The binder covers a largely nonpolar surface of a putative ester cyclase from Actinomycetes. This surface comprises a loop rich in hydrophobic residues and exposed backbone groups, an adjacent helix bearing several alanines and an arginine, a few strand residues, and a second helical segment with the loop that follows it. The starting design is a 65-residue helical minibinder. All structures and binding outcomes described here are computed, not measured.

Target sequence: MDAETVVRSYLTAGDAGAECTLAELVAKDVVTHAPGRVTIAGREATIATWRAARGGLSQLSHRVMEMVTRGDTVAVRVEVSGLHTGTFLGVPPTGARVTVDQALFVRLEEGRIVEMWEIVDTAAGLQQLGALGPRQLSPGG

Starting binder sequence: MQFVQALLLVEGARDEREFRRAYPALVRALREGKGIPGYLSEEEARRLARNSVRDALARLRRARR

Folding the sequences together gives this model.
């Protein structure tokens, strides 16, 4: 399976909650570098984070907008959306639809994901969930 | 284990065993201030953690029935 197909399958399986498929697509010792310089280490932790996301966001969707491959690395631009119907990152459900931009740099070895860098506008996501205080712009110009 | 990872593992716990593994890590991250995003105060971080823990416990309690 080529690298781009693996990455598309990963996002599709994560959105669908297909944990057996997720387990086949990632290495046992996979590492994700997530927003806030957080490290998510291991296959089990990776799957648990997808489970948390699905528990917090119904209709979870990672829509691939663009994908570029160079060597063993796939860079993908993603639009992430969902309805905030469960607790997510400690925020109780608000009923809001959340949409944020995401970029992933995914490194593969032997057809499996071994390392990912996840870039997400987390502040915008938390603002849409009402978890951060409002920001005000000064009047005038 | 860093704060955000511990939150996610608590929220993603399938059963009591996974919760018992994740919960102490979350408490430790809060006590040590490890990996708390700079845009969150300590009070906000504790509130988010309490919400995650309450949700996980409620979910696991329902699963026992």
């Amino acid at each position: 399976m080529d690298a781009e197909t693996v990455v598309r399958s990963y996002l599709t399986a994560g959105d669908a909650g297909a944990e057996c498929t997720l387990a086949e697509l990632v290495a046992k010792d996979v590492v994700t570098h997530a927003p806030g310089r957080v490290t998510i280490a291991g296959r089990e932790a990776t799957i648990a984070t997808w489970r948390a996301a699905r528990g917090g966001l119904s209709q979870l969707s990672h829509r691939v907008m663009e994908m570029v491959t160079r060597g063993d690395t796939v860079a993908v631009r993603v639009e992430v959306s969902g309805l905030h119907t469960g607790t997510f990152l400690g925020v109780p459900p608000t009923g809001a639809r959340v949409t944020v931009d995401q970029a992933l740099f995914v490194r593969l070895e032997e057809g499996r994901i071994v390392e990912m860098w996840e870039i997400v506008d987390t502040a915008a996501g938390l603002q849409q969930l009402g978890a951060l205080g409002p920001r005000q712009l000064s009047p005038g110009g | 284990m860093q704060f955000v990872q511990a939150l996610l593992l608590v929220e993603g716990a399938r059963d009591e065993r996974e919760f018992r593994r994740a919960y102490p890590a979350l408490v430790r991250a809060l006590r040590e201030g490890k990996g708390i995003p700079g845009y969150l105060s300590e009070e906000e971080a504790r509130r988010l953690a309490r919400n995650s823990v309450r949700d996980a416990l409620a979910r696991l309690r329902r699963a026992r029935r």

Each design is compared with the parent sequence, meaning the best binder obtained up to that point. Residues belong to the binder unless they are identified as the target's.

The first design carries Leu8Gly/Arg47Gln/Leu48Arg. In the parent sequence, Leu8 of the first helix lies against target Thr49 and Leu89, while in the third helix Arg47 grazes target Ala131 and Leu48 rests on target Gly90. Following these changes, predicted binding is greatly reduced, and no reliable bound arrangement emerges. Removing two leucines from around the same target loop may be responsible, although the three changes cannot be separated.

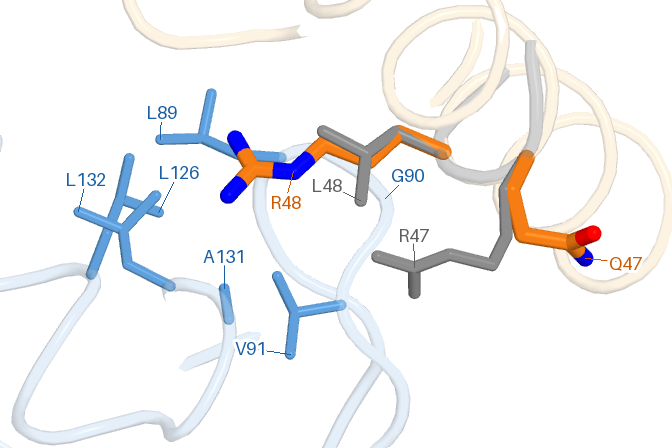
Leu48Arg and Arg47Gln near target Leu89, Gly90 and Ala131, with old side chains in gray, new ones in orange and target residues in blue. Only one of the repeated predictions is pictured each time, with dashes for its possible hydrogen bonds; the text counts only contacts that most of the models share.

Ser52Ala removes a third-helix hydroxyl from a residue that hydrogen bonds to the backbone of target Gly90. The computed result is probably no real difference in affinity, and the serine stays. Alanine only brushes target Thr87 and Gly90, which suggests that the hydrogen bond is dispensable.

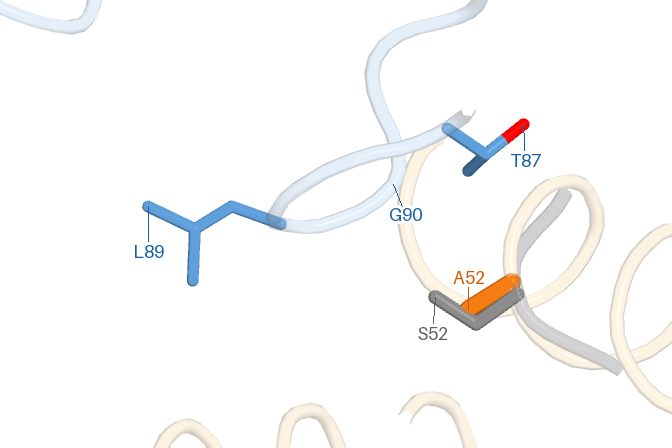
Ser52Ala beside target Thr87, Leu89 and Gly90.

Leu8Lys/Arg47Gln/Leu48Asp places charges at the leucine positions facing target Thr49, Leu89 and Gly90, and replaces the arginine near target Ala131. When these changes are introduced into the parent sequence, modelled binding is severely weakened. The binder has no dependable placement. Charged groups are costly to remove from water, and Asp48 would have little to compensate it beside the loop backbone, but its share of the loss is unknown.

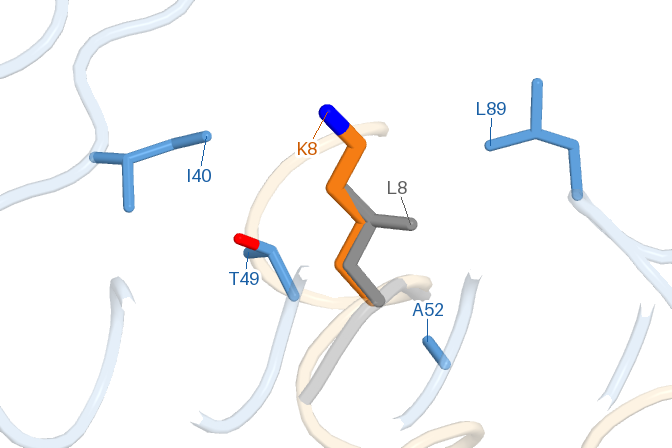
Leu8Lys among target Ile40, Thr49, Ala52 and Leu89.

Ser52Leu puts a large, branched side chain in place of the serine bonded to target Gly90. Introduced into the binder, it gives a predicted affinity that is heavily compromised, with no well-defined complex. Since alanine is tolerated, the likely cause is bulk: this position seems too close to the target loop to accommodate leucine.

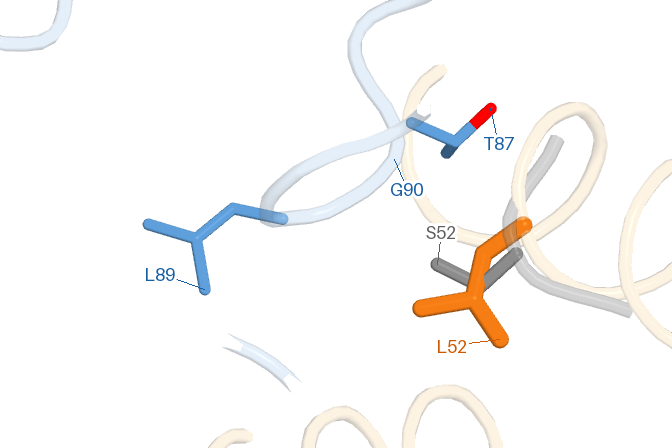
Ser52Leu next to target Thr87, Leu89 and Gly90.

Val4Phe enlarges a first-helix residue that makes only marginal contact with target Val38 and Leu89. With this change, the binder is expected to bind the target more strongly, and the design becomes the parent sequence. Phe4 sits against target Leu89, Thr122 and Leu126. The ring probably fills space that valine cannot reach, burying nonpolar surface between the target's loop and helical segment.

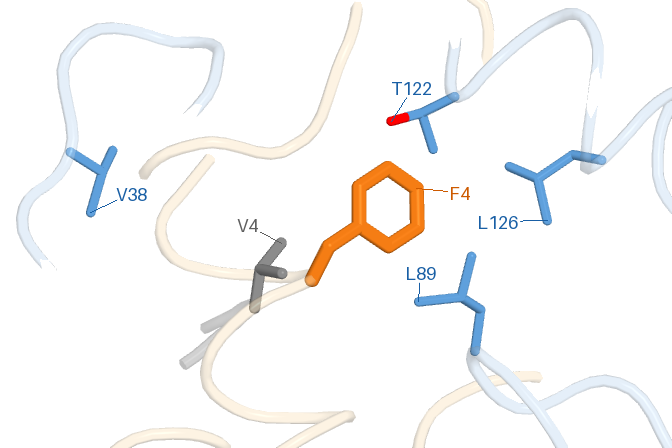
Val4Phe with target Val38, Leu89, Thr122 and Leu126.

Leu7Val/Glu18Tyr/Asp55Glu alters a residue in each helix. Leu7 contacts target Leu89, Glu18 forms a salt bridge with target Arg51, and Asp55 hydrogen bonds to target Thr87. The combination seems to hurt predicted binding considerably, leaving the binder's position unresolved. Loss of the salt bridge is one plausible cause, but the shorter Val7 and longer Glu55 may also contribute.

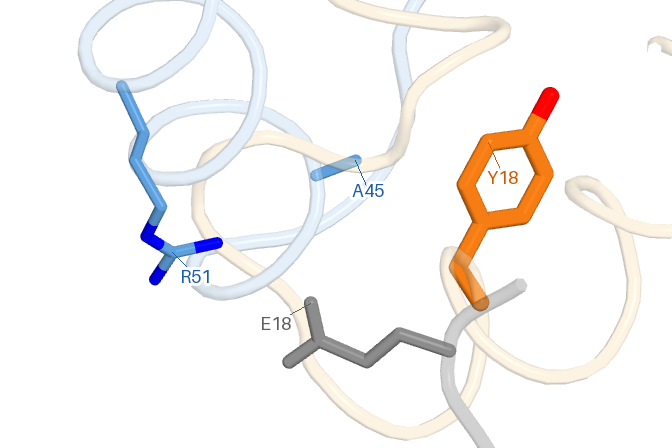
Glu18Tyr near target Ala45 and Arg51.

The next design is Phe4Trp/Tyr39Phe/Leu40Val. Phe4 touches target Leu89, Thr122 and Leu126; in the binder loop, Tyr39 touches target Ala123 and Leu132, and Leu40 also meets target Leu132. Following these changes, computed binding is sharply reduced. Trp4 loses target Thr122, Phe39 loses target Ala123, and Val40 has no persistent contact. Packing against this region thins at all three positions, so none can be singled out.

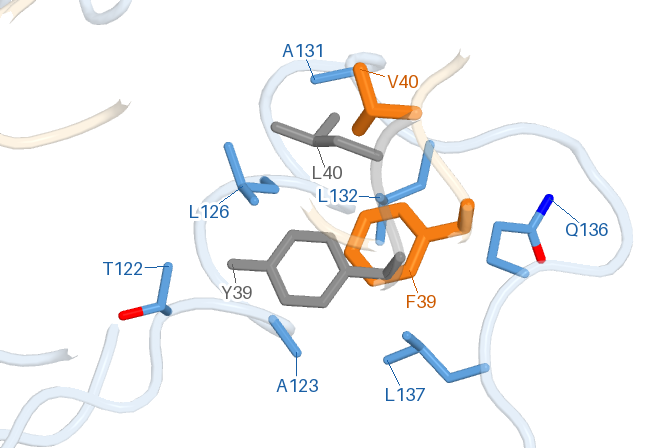
Tyr39Phe and Leu40Val facing target Ala123, Leu126 and Leu132.

Gly12Ala/Glu44Gln/Asp55Ser affects three hydrogen-bonding residues: Gly12 bonds through its backbone to target Arg51, Glu44 to target Gln136, and Asp55 to target Thr87. The predictions indicate probably no real change in affinity, so the parent sequence is kept. Ala12 nestles against target Ala48, Arg51 and Ala52, and Ser55 preserves the bond to target Thr87. However, the bonds at positions 12 and 44 disappear, as do the contacts of Leu9 with target Ala45 and Leu40 with target Leu132. Gains and losses may cancel.

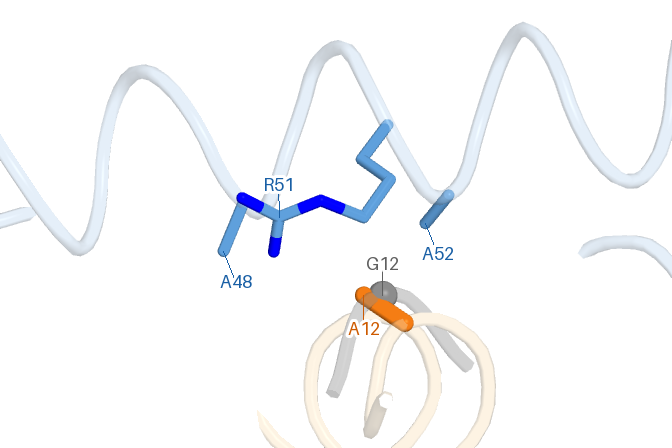
Gly12Ala beside target Ala48, Arg51 and Ala52.

Asp55Ser alone removes the charge from the residue that touches and hydrogen bonds to target Thr87. When it is introduced into the parent sequence, predicted binding is left essentially unchanged, and the change is not retained. Serine maintains both interactions, although Leu40 again loses target Leu132. A negative charge appears unnecessary beside this neutral threonine.

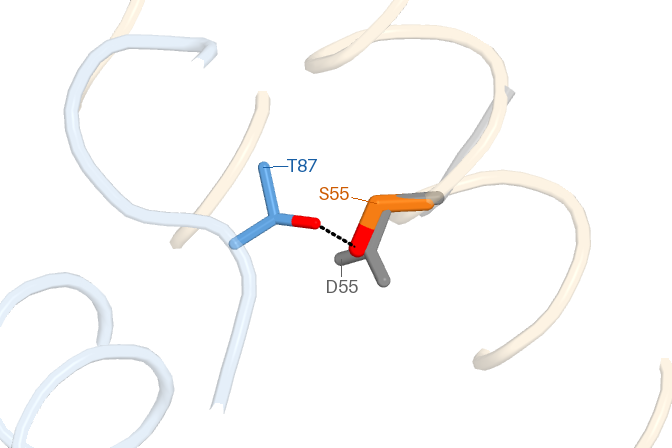
Asp55Ser next to target Thr87.

Gln5Ile/Leu7Ile/Ser52Ala changes the glutamine lying on target strand residues Ala34, Val38 and Ile40, the leucine on target Leu89, and the serine bonded to target Gly90. Introduced into the binder, the set gives a modelled affinity that is improved, and all three changes are carried forward. Ile5 contacts target Ala34 and Ile40, Ile7 keeps target Leu89, and Ala52 lightly touches the loop; Leu40 loses target Leu132. The contacts alone do not explain the gain. Isoleucine may suit the nonpolar strand surface better than a glutamine amide, but neither isoleucine is tested separately.

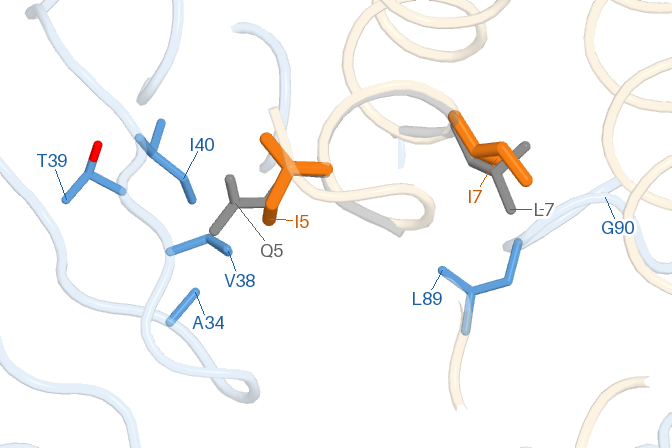
Gln5Ile and Leu7Ile with target Ala34, Val38, Ile40 and Leu89.

In Glu18Tyr/Glu44Leu/Leu48Glu, the first residue replaced pairs with target Arg51 while lying near the like charge of target Glu44. The binder's own Glu44 skims target Leu132 and Gly133, and Leu48 covers target Gly90 and Val91. With these changes, the binder is predicted to bind far less strongly, and no credible complex is obtained. Losing the salt bridge and placing a carboxylate on the hydrophobic loop are both possible causes.

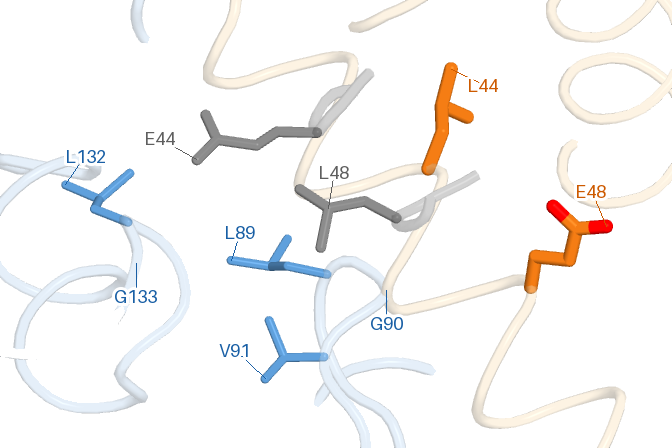
Leu48Glu and Glu44Leu near target Gly90, Val91, Leu132 and Gly133.

Leu9Gly removes the first-helix side chain that rests on target Ala45. The change seems to hurt modelled binding and is discarded. Gly9 makes no lasting contact, and a new contact between Glu11 and target Leu89 does not make up the difference. Glycine probably both gives up nonpolar packing and makes the binder helix less stable.

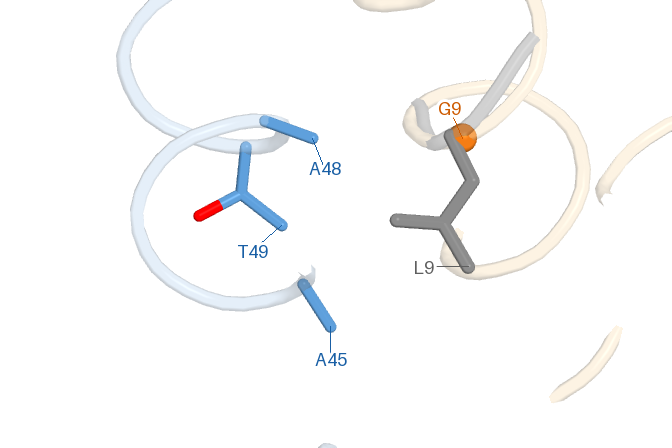
Leu9Gly opposite target Ala45, Ala48 and Thr49.

Leu8Arg introduces a positive charge where leucine now contacts target Ala52, Phe88 and Leu89. Following this change, predicted binding is effectively unaltered, and the parent sequence stands. Arg8 lies along target Thr49 and Leu89 and forms a salt bridge with target Glu118. Its aliphatic stem and new ion pair plausibly offset the lost leucine packing. A positive charge at position 8 is therefore not, in itself, a sufficient explanation for the earlier loss with Leu8Lys/Arg47Gln/Leu48Asp.

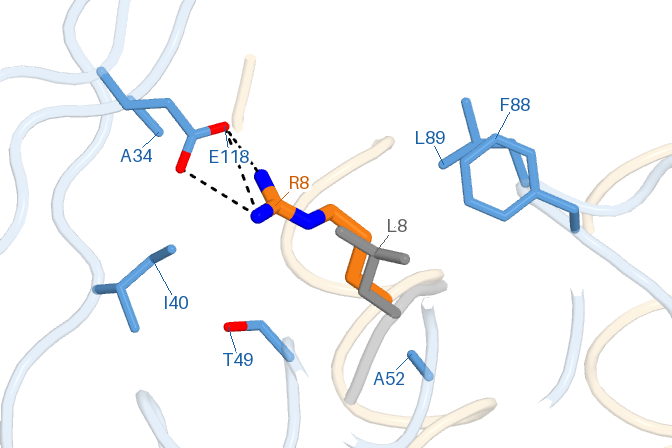
Leu8Arg among target Thr49, Phe88, Leu89 and Glu118.

Leu48Ile moves the branch point of the side chain covering target Gly90 and Val91. The computed outcome is a probable loss in affinity, so leucine remains. Ile48 keeps target Gly90 but no longer reaches target Val91. Because the two residues match in size and are similarly hydrophobic, shape appears to matter here. This also makes position 48 a suspect in the three designs that place a charge there.

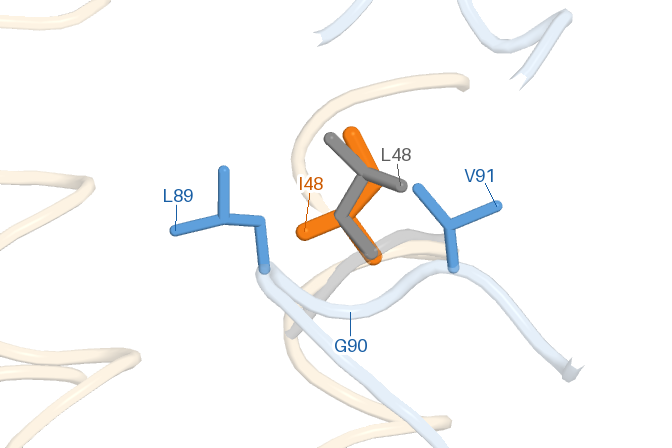
Leu48Ile against target Leu89, Gly90 and Val91.

Leu8Lys/Arg47Ile/Ala52Leu replaces the leucine on target Ala52, Phe88 and Leu89, the arginine at the edge of target Ala131, and the binder alanine beside target Thr87 and Gly90. When these changes enter the parent sequence, predicted binding is drastically weakened, with no trustworthy binding mode. Leucine at position 52 causes a similar loss alone in the starting design, so crowding there may suffice, whatever the other changes do.

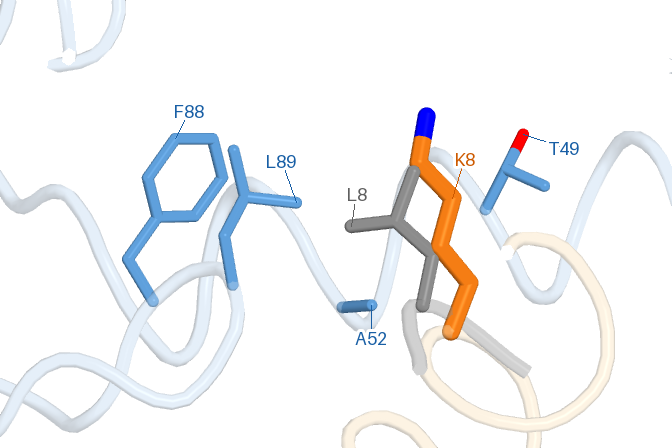
Leu8Lys with target Thr49, Ala52, Phe88 and Leu89.

Arg14Ile/Glu18Lys/Asp55Pro changes both charged neighbors of target Arg51: Arg14, which lies against it despite their like charge, and Glu18, its salt-bridge partner. It also replaces the aspartate bonded to target Thr87. Introduced into the binder, the set gives a computed affinity that is severely compromised, and the binder finds no settled position. Lys18 would turn attraction to target Arg51 into repulsion, and Pro55 could distort the third helix; either might account for the loss.

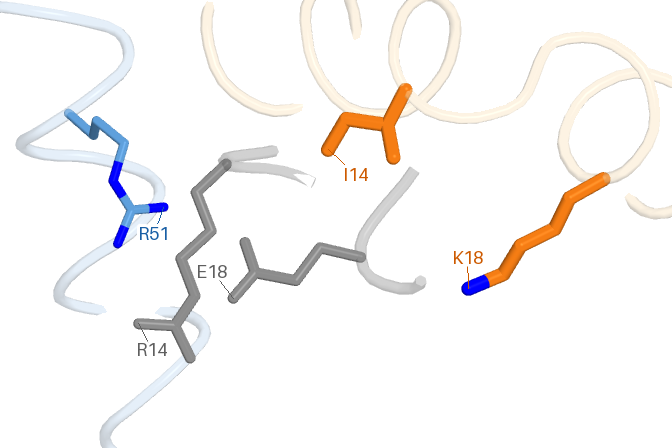
Arg14Ile and Glu18Lys around target Arg51.

Ala13Tyr/Tyr39Leu/Asp55Gln involves a loop alanine just within reach of target Arg51, the tyrosine spanning target Ala123, Leu126 and Leu132, and the aspartate at target Thr87. Changed in this way, the binder is expected to bind much less strongly. No reliable complex is available to show why. Added bulk at positions 13 and 55 and loss of the broad aromatic surface at position 39 are all candidates.

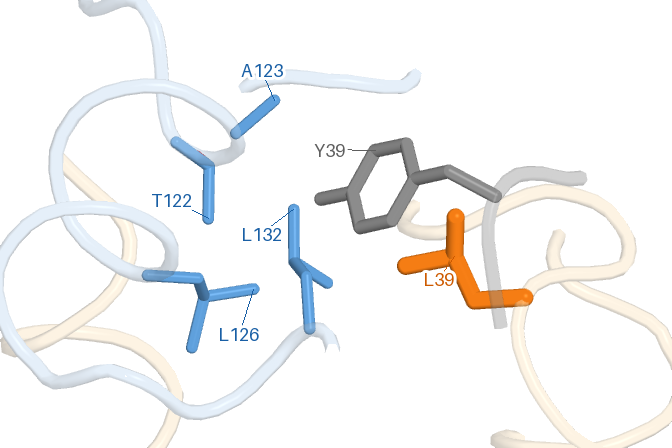
Tyr39Leu facing target Thr122, Ala123, Leu126 and Leu132.

Asp55Ser is also examined in the current parent sequence, where aspartate still hydrogen bonds to target Thr87. The change seems to do little or nothing to predicted binding and is not adopted. Ser55 touches target Thr87 without the hydrogen bond, and Ile5 loses target Ala34. The bond, like the charge, thus appears to contribute little.

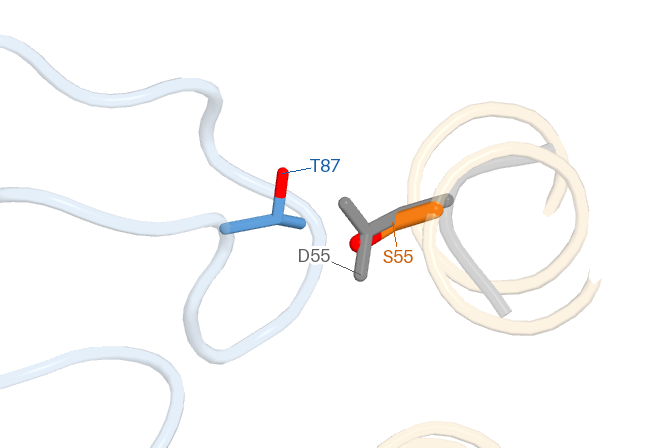
Asp55Ser beside target Thr87.

Gly12Phe adds an aromatic ring to the first-helix residue whose backbone bonds to target Arg51. Following this change, modelled binding is greatly reduced, and the binder cannot be placed with confidence. Alanine, tolerated here alongside two other changes, already meets target Ala48, Arg51 and Ala52. Phenylalanine is probably too large for this close approach between helices.

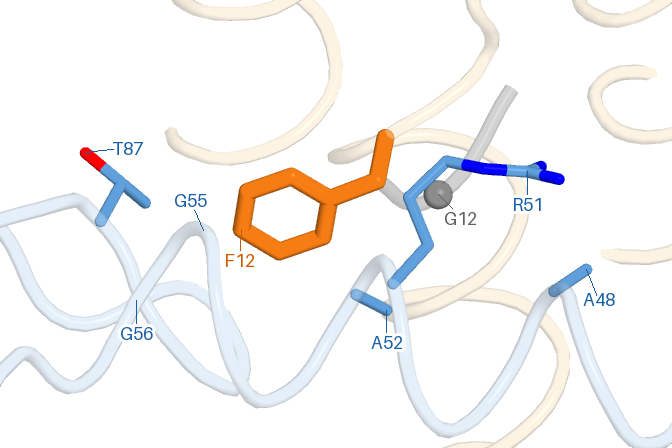
Gly12Phe near target Ala48, Arg51 and Ala52.

The best design overall is the starting sequence with Val4Phe/Gln5Ile/Leu7Ile/Ser52Ala. Its predicted binding is far better than that of the starting design, and its interface is modelled with confidence.

Final binder sequence: MQFFIAILLVEGARDEREFRRAYPALVRALREGKGIPGYLSEEEARRLARNAVRDALARLRRARR

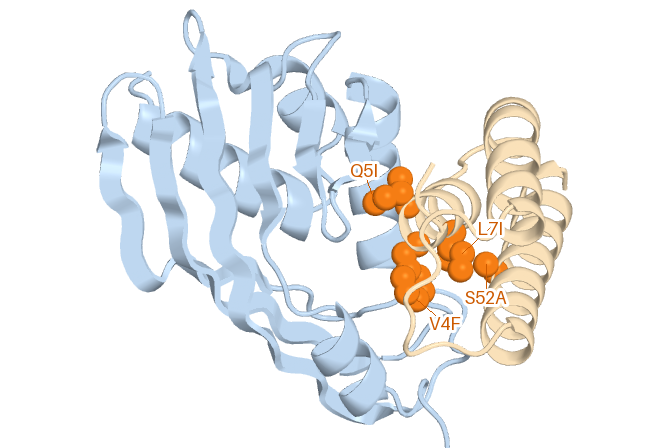
The final complex, with the target in pale blue, the binder in pale orange and side chains that differ from the start as orange spheres.

The predictions favor a binder that grips the target loop from Thr87 to Pro92 with two helices. From the first helix, Phe4, Ile7 and Leu8 surround target Leu89, and the aromatic ring at position 4, the only change shown to help on its own, extends to target Thr122 and Leu126. Ile5 on the target strands and Leu9 on target Ala45 widen this nonpolar face, while position 8 also accepts an arginine that reaches target Glu118. From the third helix, leucine is preferred to isoleucine at position 48, over target Gly90 and Val91. Glu11 and Asn51 hydrogen bond to the target loop backbone, although neither is varied.

Further out, the predictions support retaining Tyr39 on target Ala123, Leu126 and Leu132, and Glu18 opposite target Arg51, though the evidence for both comes only from combined changes. Small side chains are favored where the chains approach closely: glycine or possibly alanine at position 12, alanine or serine at 52, and aspartate or serine at 55. The clearest things to avoid are bulk at positions 12 and 52, glycine at 9, and probably a charge at 48.